# Mutations at an antibody interface with KhpA

The target was the RNA-binding protein KhpA from Bacillota.

Target sequence: MLELIKFVVGTFADDPDAAEYEVTENGNAVTVKITLPESDMGKVIGRQGKIAKALRTIVRAGGLKENKKYNIEIAERGEKV

Starting antibody Fv, with the heavy and light chains each numbered sequentially: VH: QVQLKESGPDLVQPSQTLSLTCTVSGFSMKYVGFHWVRQPPGKGLEWVGTLQYDGDTYYNSALKSRLSISRDTSKNQVFLKLSSLETEDTAMYYCTRALSYGLPGSPLGYWGQGTSVTVSS VL: DIQMTQTTSSLSASLGDRVTFSCRASQDIDDELNWYQQKPDGTVKLLIFYAYNLASGVPSRFSGSGSGTDYSLTIANLEQEDFATYFCQQSYDYVWTFGSGTKLEIK

The predicted pose of the binder on its target:
């Protein structure tokens, strides 16, 4: 699933190499956090969030075949938590 | 660090308009949604409404005719306006931020401490 | 609007116990179910999102399960800080709704 996520993000981002991916796994639940530069946020999220929502739908469906429950999170580079 | 702080009047009269401000820091407002949640005394949490990053709003069905949520990105502020106040609008009001950037339906990831509002004559 | 039902208003338990909170949606919400903890001082935090994903900083003794219309939150090995009120909430629809909450009290 991570390679599929990278492929989709890289398709829409102007700077795919700047994207960062953090995988957190707890049992069958897997979250992939995608951190993007500001210039690629709108491109990967899409209008009304449609690209990001479609990506979430695809990874949730694909994860069931692996007996995994995938989720994505999107963050902007420079955010402090 | 992500911070949200609600402010506004603690006592307002029926029929007036409630105006609350949420001041945020530690993140960019550009690609993230915000929400307001309230809790009447002794009762549960009630979602008031959502302001998505692209400006779309969604409101609690019972409140939508009296409700406006907006923001001023240059001031790091999110606003709640609730008109035609009733005593039943007495509650603690919380400002929240979506957990994820961009995603519709992202849960209430970050919460302010809340501000108490009493609607009484 | 989608109704979220938490039929139990309060639970009593002892330190070290395992407790389970139940939440039911009036329709299938496709795992778009989130759990929140409210401490007695009124502070609220996200515990579990999308039914089973643990929020950052939440101890692993918390877990979520369920699907469709029926969801559960489980706390294993209760600690003092866990005595609080727990709310479920659906994010499936454009209009969001909370359950009425279940208060966990020390026995």
């Amino acid at each position: 699933m991570l390679e599929l996520i990278k492929f989709v993000v890289g398709t829409f981002a102007d700077d795919p190499d700047a994207a960062e991916y953090e995988v957190t796994e707890n049992g069958n639940a897997v979250t992939v956090k995608i951190t993007l530069p500001e210039s690629d946020m709108g491109k990967v999220i899409g209008r009304q969030g449609k690209i990001a929502k479609a990506l979430r739908t695809i990874v949730r469906a694909g994860g069931l075949k692996e007996n995994k429950k995938y989720n994505i999170e999107i963050a902007e580079r420079g955010e402090k938590v | 660090q992500v911070q949200l702080k609600e402010s506004g009047p603690d006592l307002v009269q029926p029929s007036q308009t409630l105006s609350l401000t949420c001041t945020v820091s530690g993140f960019s407002m550009k690609y993230v949604g915000f929400h307001w949640v309230r809790q009447p005394p002794g009762k549960g949490l009630e979602w008031v409404g959502t302001l998505q990053y692209d400006g779309d709003t969604y409101y609690n069905s019972a409140l939508k005719s009296r409700l406006s949520i907006s923001r001023d990105t240059s001031k790091n502020q999110v606003f709640l306006k609730l008109s035609s106040l009733e005593t039943e609008d007495t509650a603690m009001y919380y400002c929240t931020r979506a957990l994820s950037y961009g995603l519709p339906g992202s849960p209430l990831g970050y919460w302010g401490q809340g501000t108490s509002v009493t609607v009484s004559s | 609007d989608i109704q979220m039902t938490q039929t139990t208003s309060s639970l009593s338990a002892s330190l070290g116990d395992r407790v389970t909170f139940s939440c039911r949606a009036s329709q299938d919400i496709d795992d778009e179910l989130n759990w929140y903890q409210q401490k007695p001082d009124g502070t609220v935090k996200l515990l579990i999102f999308y039914a089973y994903n643990l929020a950052s900083g939440v101890p692993s003794r918390f877990s979520g399960s369920g699907s469709g219309t029926d969801y559960s939150l489980t706390i294993a090995n209760l600690e003092q800080e866990d005595f609080a009120t727990y709310f479920c909430q659906q994010s499936y629809d454009y209009v969001w709704t909370f359950g009425s909450g279940t208060k966990l009290e020390i026995k």

All structures and outcomes described here were computed, and none was measured in an experiment.

## The heavy-chain loops

The first variant combined heavy Y31I, Y101R and L103I with light Y50F. On the target, heavy Y31 had touched M41, G42 and I45, heavy Y101 had covered M41, I74 to E76 and E79, heavy L103 had met A52 and I72, and light Y50 had rested against R56 and N71. The variant was predicted to bind much more weakly than the starting design, which remained the template. No reliable binding arrangement emerged, so the loss could not be traced to any one mutation.

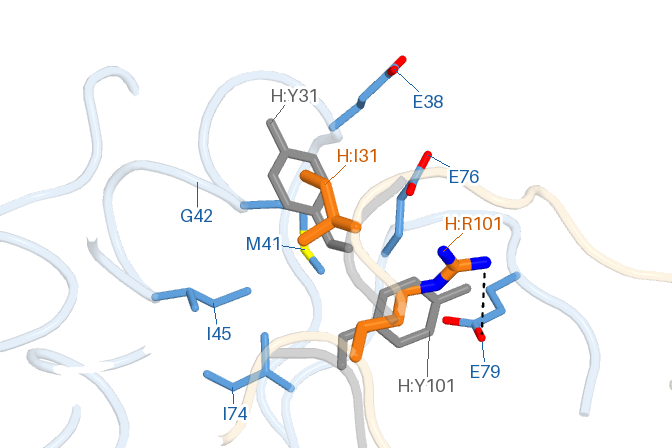
Heavy Y101R and Y31I near target M41, G42, I45, I74, E76 and E79, with old side chains in gray, new ones in orange and target residues in blue. Only one of the repeated predictions is pictured each time, with dashes for its possible hydrogen bonds; a bond that most other predictions lack is treated as absent in the text.

Heavy L99K replaced a CDR-H3 leucine that lay against target E73. The modelled interaction got stronger, and this variant became the template. The lysine formed a salt bridge with E73, although heavy P104 lost contact with target G49. A positive charge probably suited the exposed carboxylate better than a hydrocarbon did.

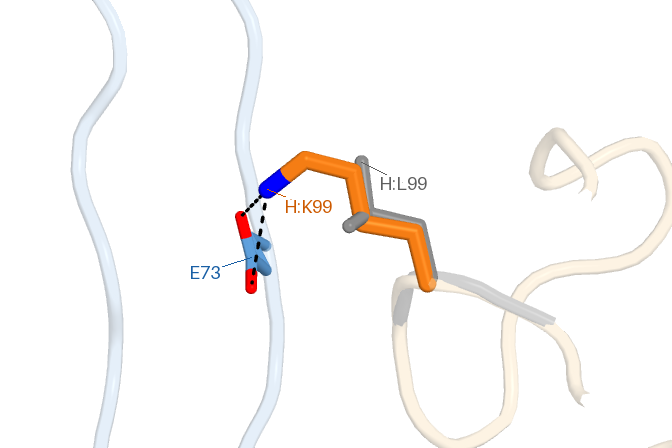
Heavy L99K beside target E73.

In CDR-H1, heavy Y31E exchanged the ring touching target M41, G42 and I45 for an acid. Predicted binding weakened, and the tyrosine was kept. The glutamate reached only I45, while heavy Y53 shifted from I45 toward target Q48 and G49. A smaller, charged side chain was probably a poor cover for this nonpolar helical patch.

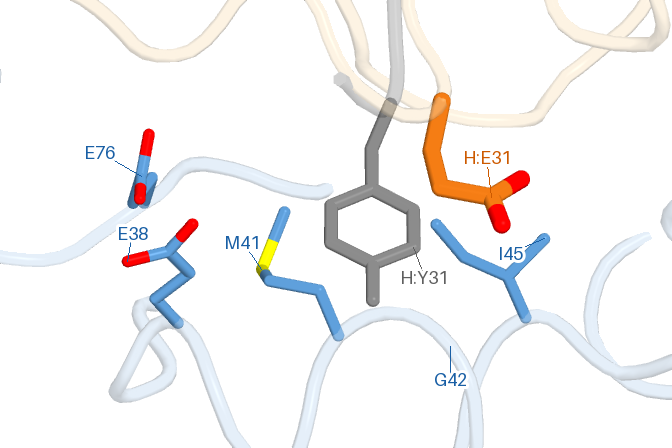
Heavy Y31E with target E38, M41, G42, I45 and E76.

Heavy S100D altered a serine that touched target E73 and hydrogen-bonded to the backbone of target I74. The modelled interaction became far weaker, so the template stood. The hydrogen bond disappeared, and heavy Y101 and L103 lost their respective contacts with target I74 and I72. The aspartate also sat close to E73, where repulsion may have compounded the loss of the serine's bond.

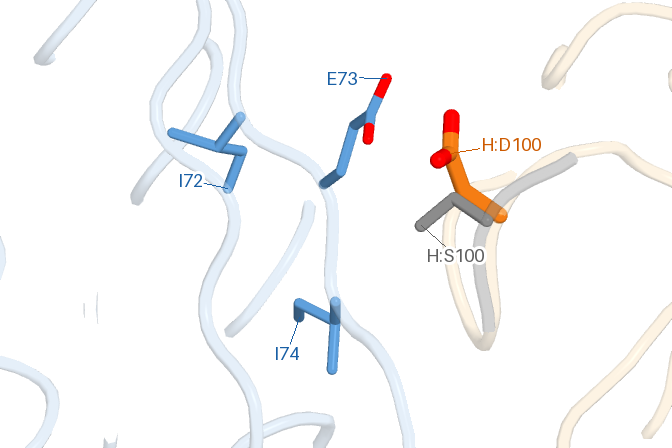
Heavy S100D beside target I72, E73 and I74.

## CDR-L2, CDR-H1 and CDR-H2

Light N53S shortened a CDR-L2 residue that hydrogen-bonded to target T31. This variant was predicted to bind much more tightly and became the template. The serine only grazed target N26, A29 and T31, but the light L54 backbone gained a hydrogen bond to N26, light E32 gained a salt bridge with target R60, and heavy K99 fitted against target E73. The smaller residue may have let the loop settle, with the benefit arising at other positions.

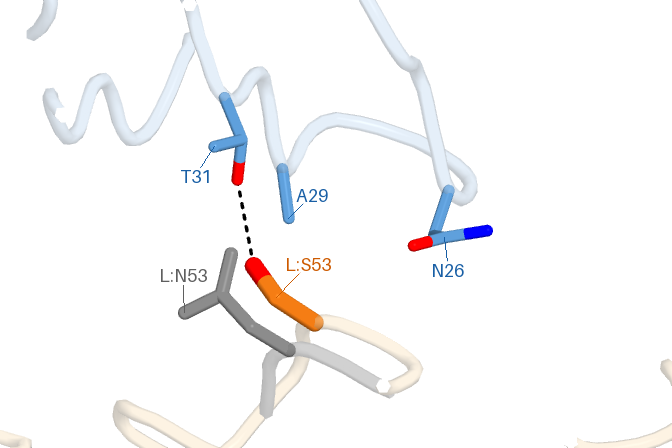
Light N53S with target N26, A29 and T31.

Heavy G33S added a side chain at a position with no stable target contact. The variant was expected to bind more weakly and was set aside. The serine made no lasting contact either, so the interface offered no explanation.

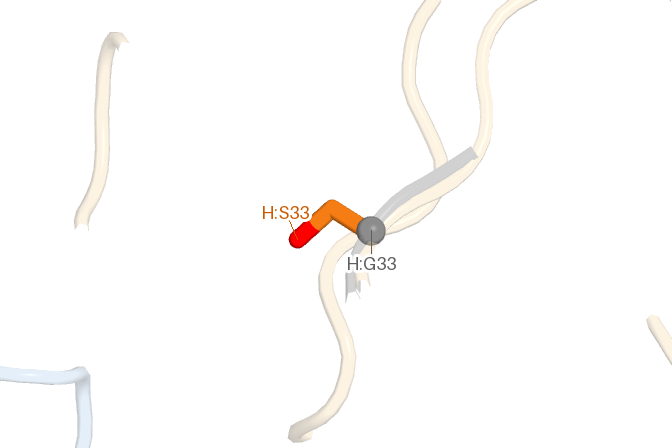
Heavy G33S, with no target residue close enough to be drawn.

The next variant combined heavy K30T, G33S and Y53F with light Y94E. Heavy K30 had formed a salt bridge with target E38, and heavy Y53 had touched target I45 while hydrogen-bonding to the backbone of G46, Q48 and G49. Heavy G33 had no steady partner, and light Y94 only brushed target K53. Together the mutations strengthened the modelled interaction, and all four entered the template. Heavy F53 lay against target I45, Q48 and G49, and heavy Y31 gained a hydrogen bond to the backbone of target G42. The other three new residues made no stable contacts. Better seating of the two rings was a plausible cause, but this comparison could not apportion credit.

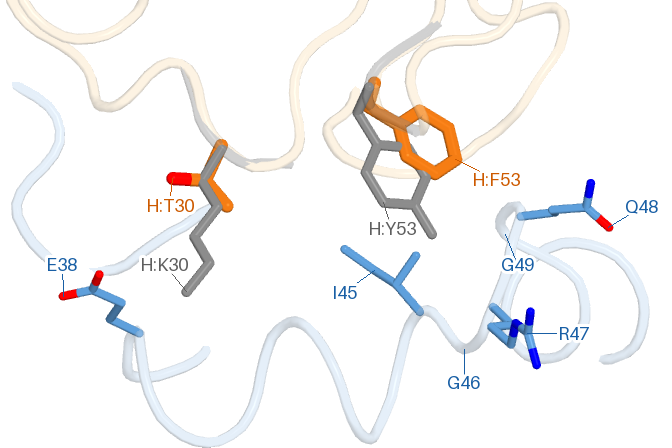
Heavy Y53F and K30T with target E38 and I45 to G49.

## CDR-H3 and the neighboring heavy-chain ring

Heavy S100F put a large ring in place of the serine that touched target E73 and bonded to the I74 backbone. Predicted binding fell sharply, and the serine stayed. Phenylalanine still touched E73 but could not make the hydrogen bond. Heavy K99 lost its salt bridge, and heavy V2 and G26 lost their backbone bonds to target K80, suggesting that the added bulk displaced the heavy chain.

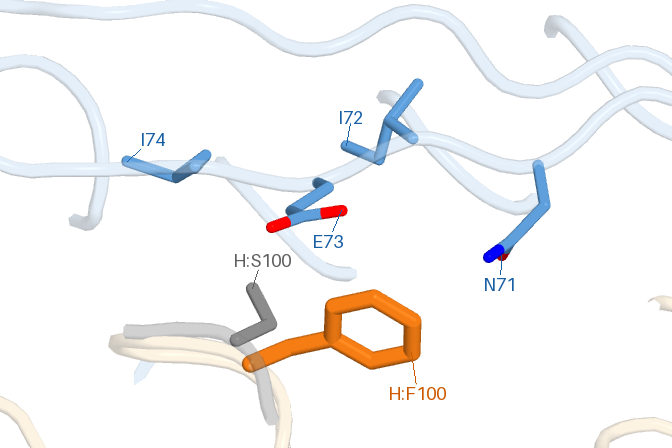
Heavy S100F beside target N71 to I74.

Heavy S100V, L103I and P104E were then combined with light L54I. Besides the serine's contacts with target E73 and I74, these positions supplied heavy L103 against target A52, R56 and I72, heavy P104 barely at target Q48, and light L54 touching and bonding to target N26. The modelled interaction was far weaker, and none was retained. Heavy E104 gained a salt bridge with target K53, but heavy I103 made only marginal contact, and the hydrogen bonds at heavy 100 and light 54 vanished. Losing the serine hydroxyl again fitted the earlier results, although the other mutations could have contributed.

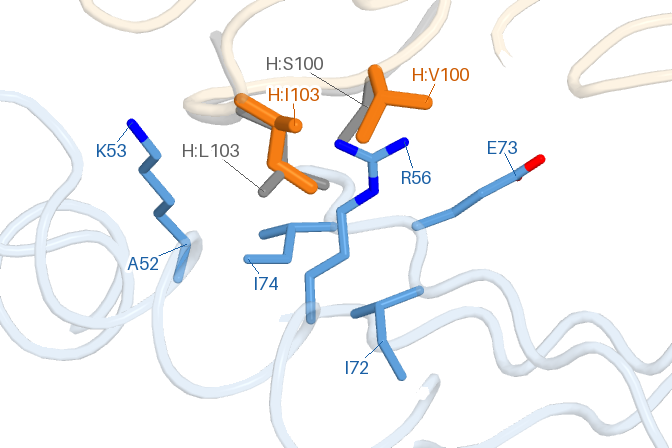
Heavy L103I and S100V with target A52, K53, R56 and I72 to I74.

Heavy F53Y restored the hydroxyl to the ring lying against target I45, Q48 and G49. This reversion was predicted to bind more weakly, so phenylalanine remained. Tyrosine kept the I45 contact and bonded to the backbone of target G46 and G49, while heavy Y31 lost its bond to target G42. The result isolated a benefit of F53 in this template, perhaps because close nonpolar contact outweighed hydrogen bonds that required shedding water.

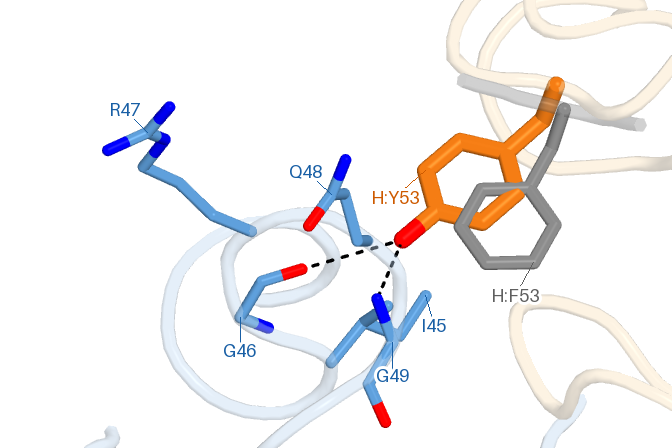
Heavy F53Y with target I45 to G49.

## The light-chain surface

Light F49W enlarged a framework residue that scarcely reached target T31 and N71. The modelled interaction was essentially unchanged, and the template was kept. Tryptophan made fuller contact with both, but light D30 lost its bonds to target R60 and light E32 its salt bridge with target R56. Gains and losses may have cancelled.

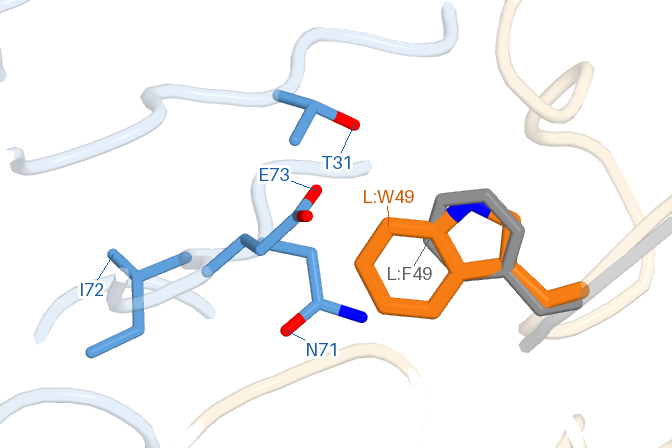
Light F49W with target T31 and N71 to E73.

Light E32D shortened the acid that bridged target R56 and R60. Predicted binding stayed about the same, and the mutation was not adopted. Aspartate paired only with R60, while light S53 gained a hydrogen bond to target N71. Keeping a negative charge here may have mattered more than reaching both arginines.

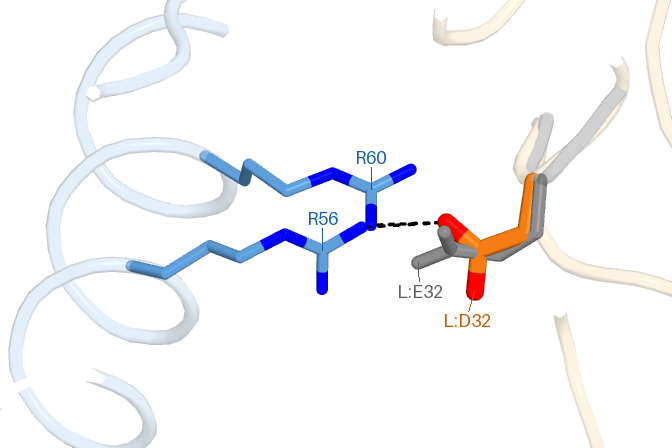
Light E32D with target R56 and R60.

Light Y50D replaced the ring resting against target R56 and N71. Again the modelled interaction held level, leaving the template as it was. Aspartate formed a salt bridge with R56 and a hydrogen bond with N71, although light L54 lost its backbone bond to target N26. Polar pairing apparently served about as well as aromatic contact.

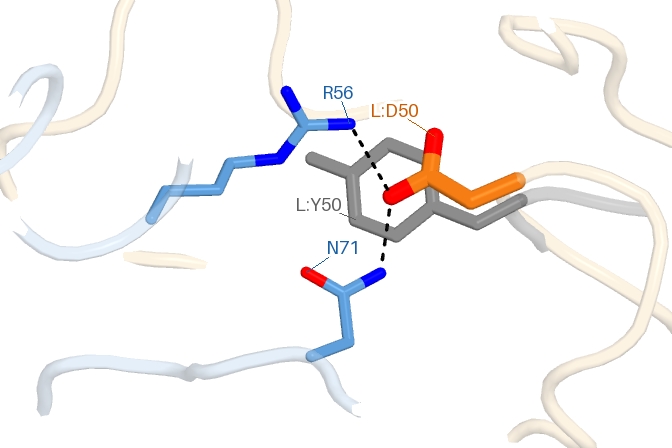
Light Y50D with target R56 and N71.

## CDR-H3 and CDR-L2 along the target strands

Another variant joined heavy L103I and Y110R with light Y52I and S53P. On the target, heavy L103 had touched A52, R56 and I72, heavy Y110 had grazed E79, light Y52 had touched and hydrogen-bonded to K69, and light S53 had skimmed N26, A29 and T31. The combination was predicted to bind about as tightly as the template and was not carried forward. Heavy I103 met target I72 and I74, and heavy R110 formed a salt bridge with target E79. Light I52 moved to target N26 and A29, with light P53 also touching A29. These contacts may have offset those lost, but individual effects remained unresolved.

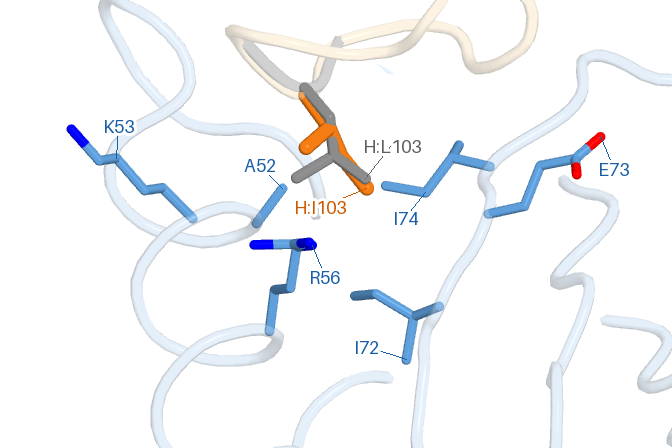
Heavy L103I with target A52, K53, R56 and I72 to I74.

Heavy Y101R was tested alone. The tyrosine had covered target M41, I74 to E76 and E79, bonding to E79 and, through its backbone, to I74. Predicted binding changed little, and tyrosine was retained. Arginine preserved the backbone bond and most of the contacts, and formed salt bridges with E76 and E79, while heavy G26 and Y31 lost their hydrogen bonds to the target. Its long side chain probably stood in for the ring, suggesting that this mutation alone did not explain the first variant's result.

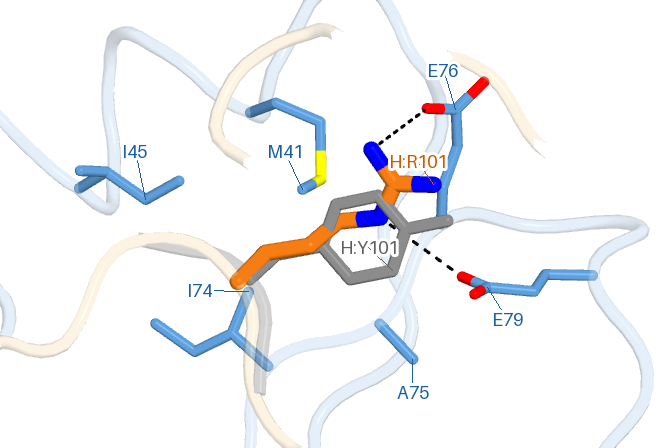
Heavy Y101R with target M41, I45, I74 to E76 and E79.

## What the predictions favor

The best design carried heavy K30T, G33S, Y53F and L99K with light N53S and Y94E. It had a confidently modelled interface and was predicted to bind much more tightly than the starting design.

Final sequence: VH: QVQLKESGPDLVQPSQTLSLTCTVSGFSMTYVSFHWVRQPPGKGLEWVGTLQFDGDTYYNSALKSRLSISRDTSKNQVFLKLSSLETEDTAMYYCTRAKSYGLPGSPLGYWGQGTSVTVSS VL: DIQMTQTTSSLSASLGDRVTFSCRASQDIDDELNWYQQKPDGTVKLLIFYAYSLASGVPSRFSGSGSGTDYSLTIANLEQEDFATYFCQQSYDEVWTFGSGTKLEIK

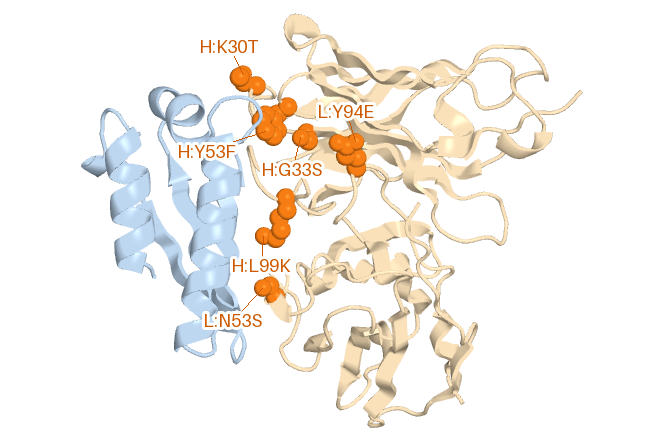
The final complex, with the target in pale blue, the binder in pale orange and side chains that differ from the start as orange spheres.

Along the target strand bearing E73 and I74, the predictions favored lysine at heavy 99 and serine at heavy 100, whose small hydroxyl side chain reached the target backbone. Heavy 101 accepted tyrosine or arginine, both long enough to span nearby residues while the backbone paired with I74. The target surface from M41 to G49 favored aromatic rings, with tyrosine at heavy 31 and phenylalanine at heavy 53.

On the light chain, the predictions favored serine over asparagine at position 53. Acids at light 30 and 32 complemented target R56 and R60, with either length tolerated at 32, and light 50 accepted tyrosine or aspartate. The changes to avoid were an acid at heavy 31, a restored hydroxyl at heavy 53 and, above all, an acidic or bulky replacement for heavy S100.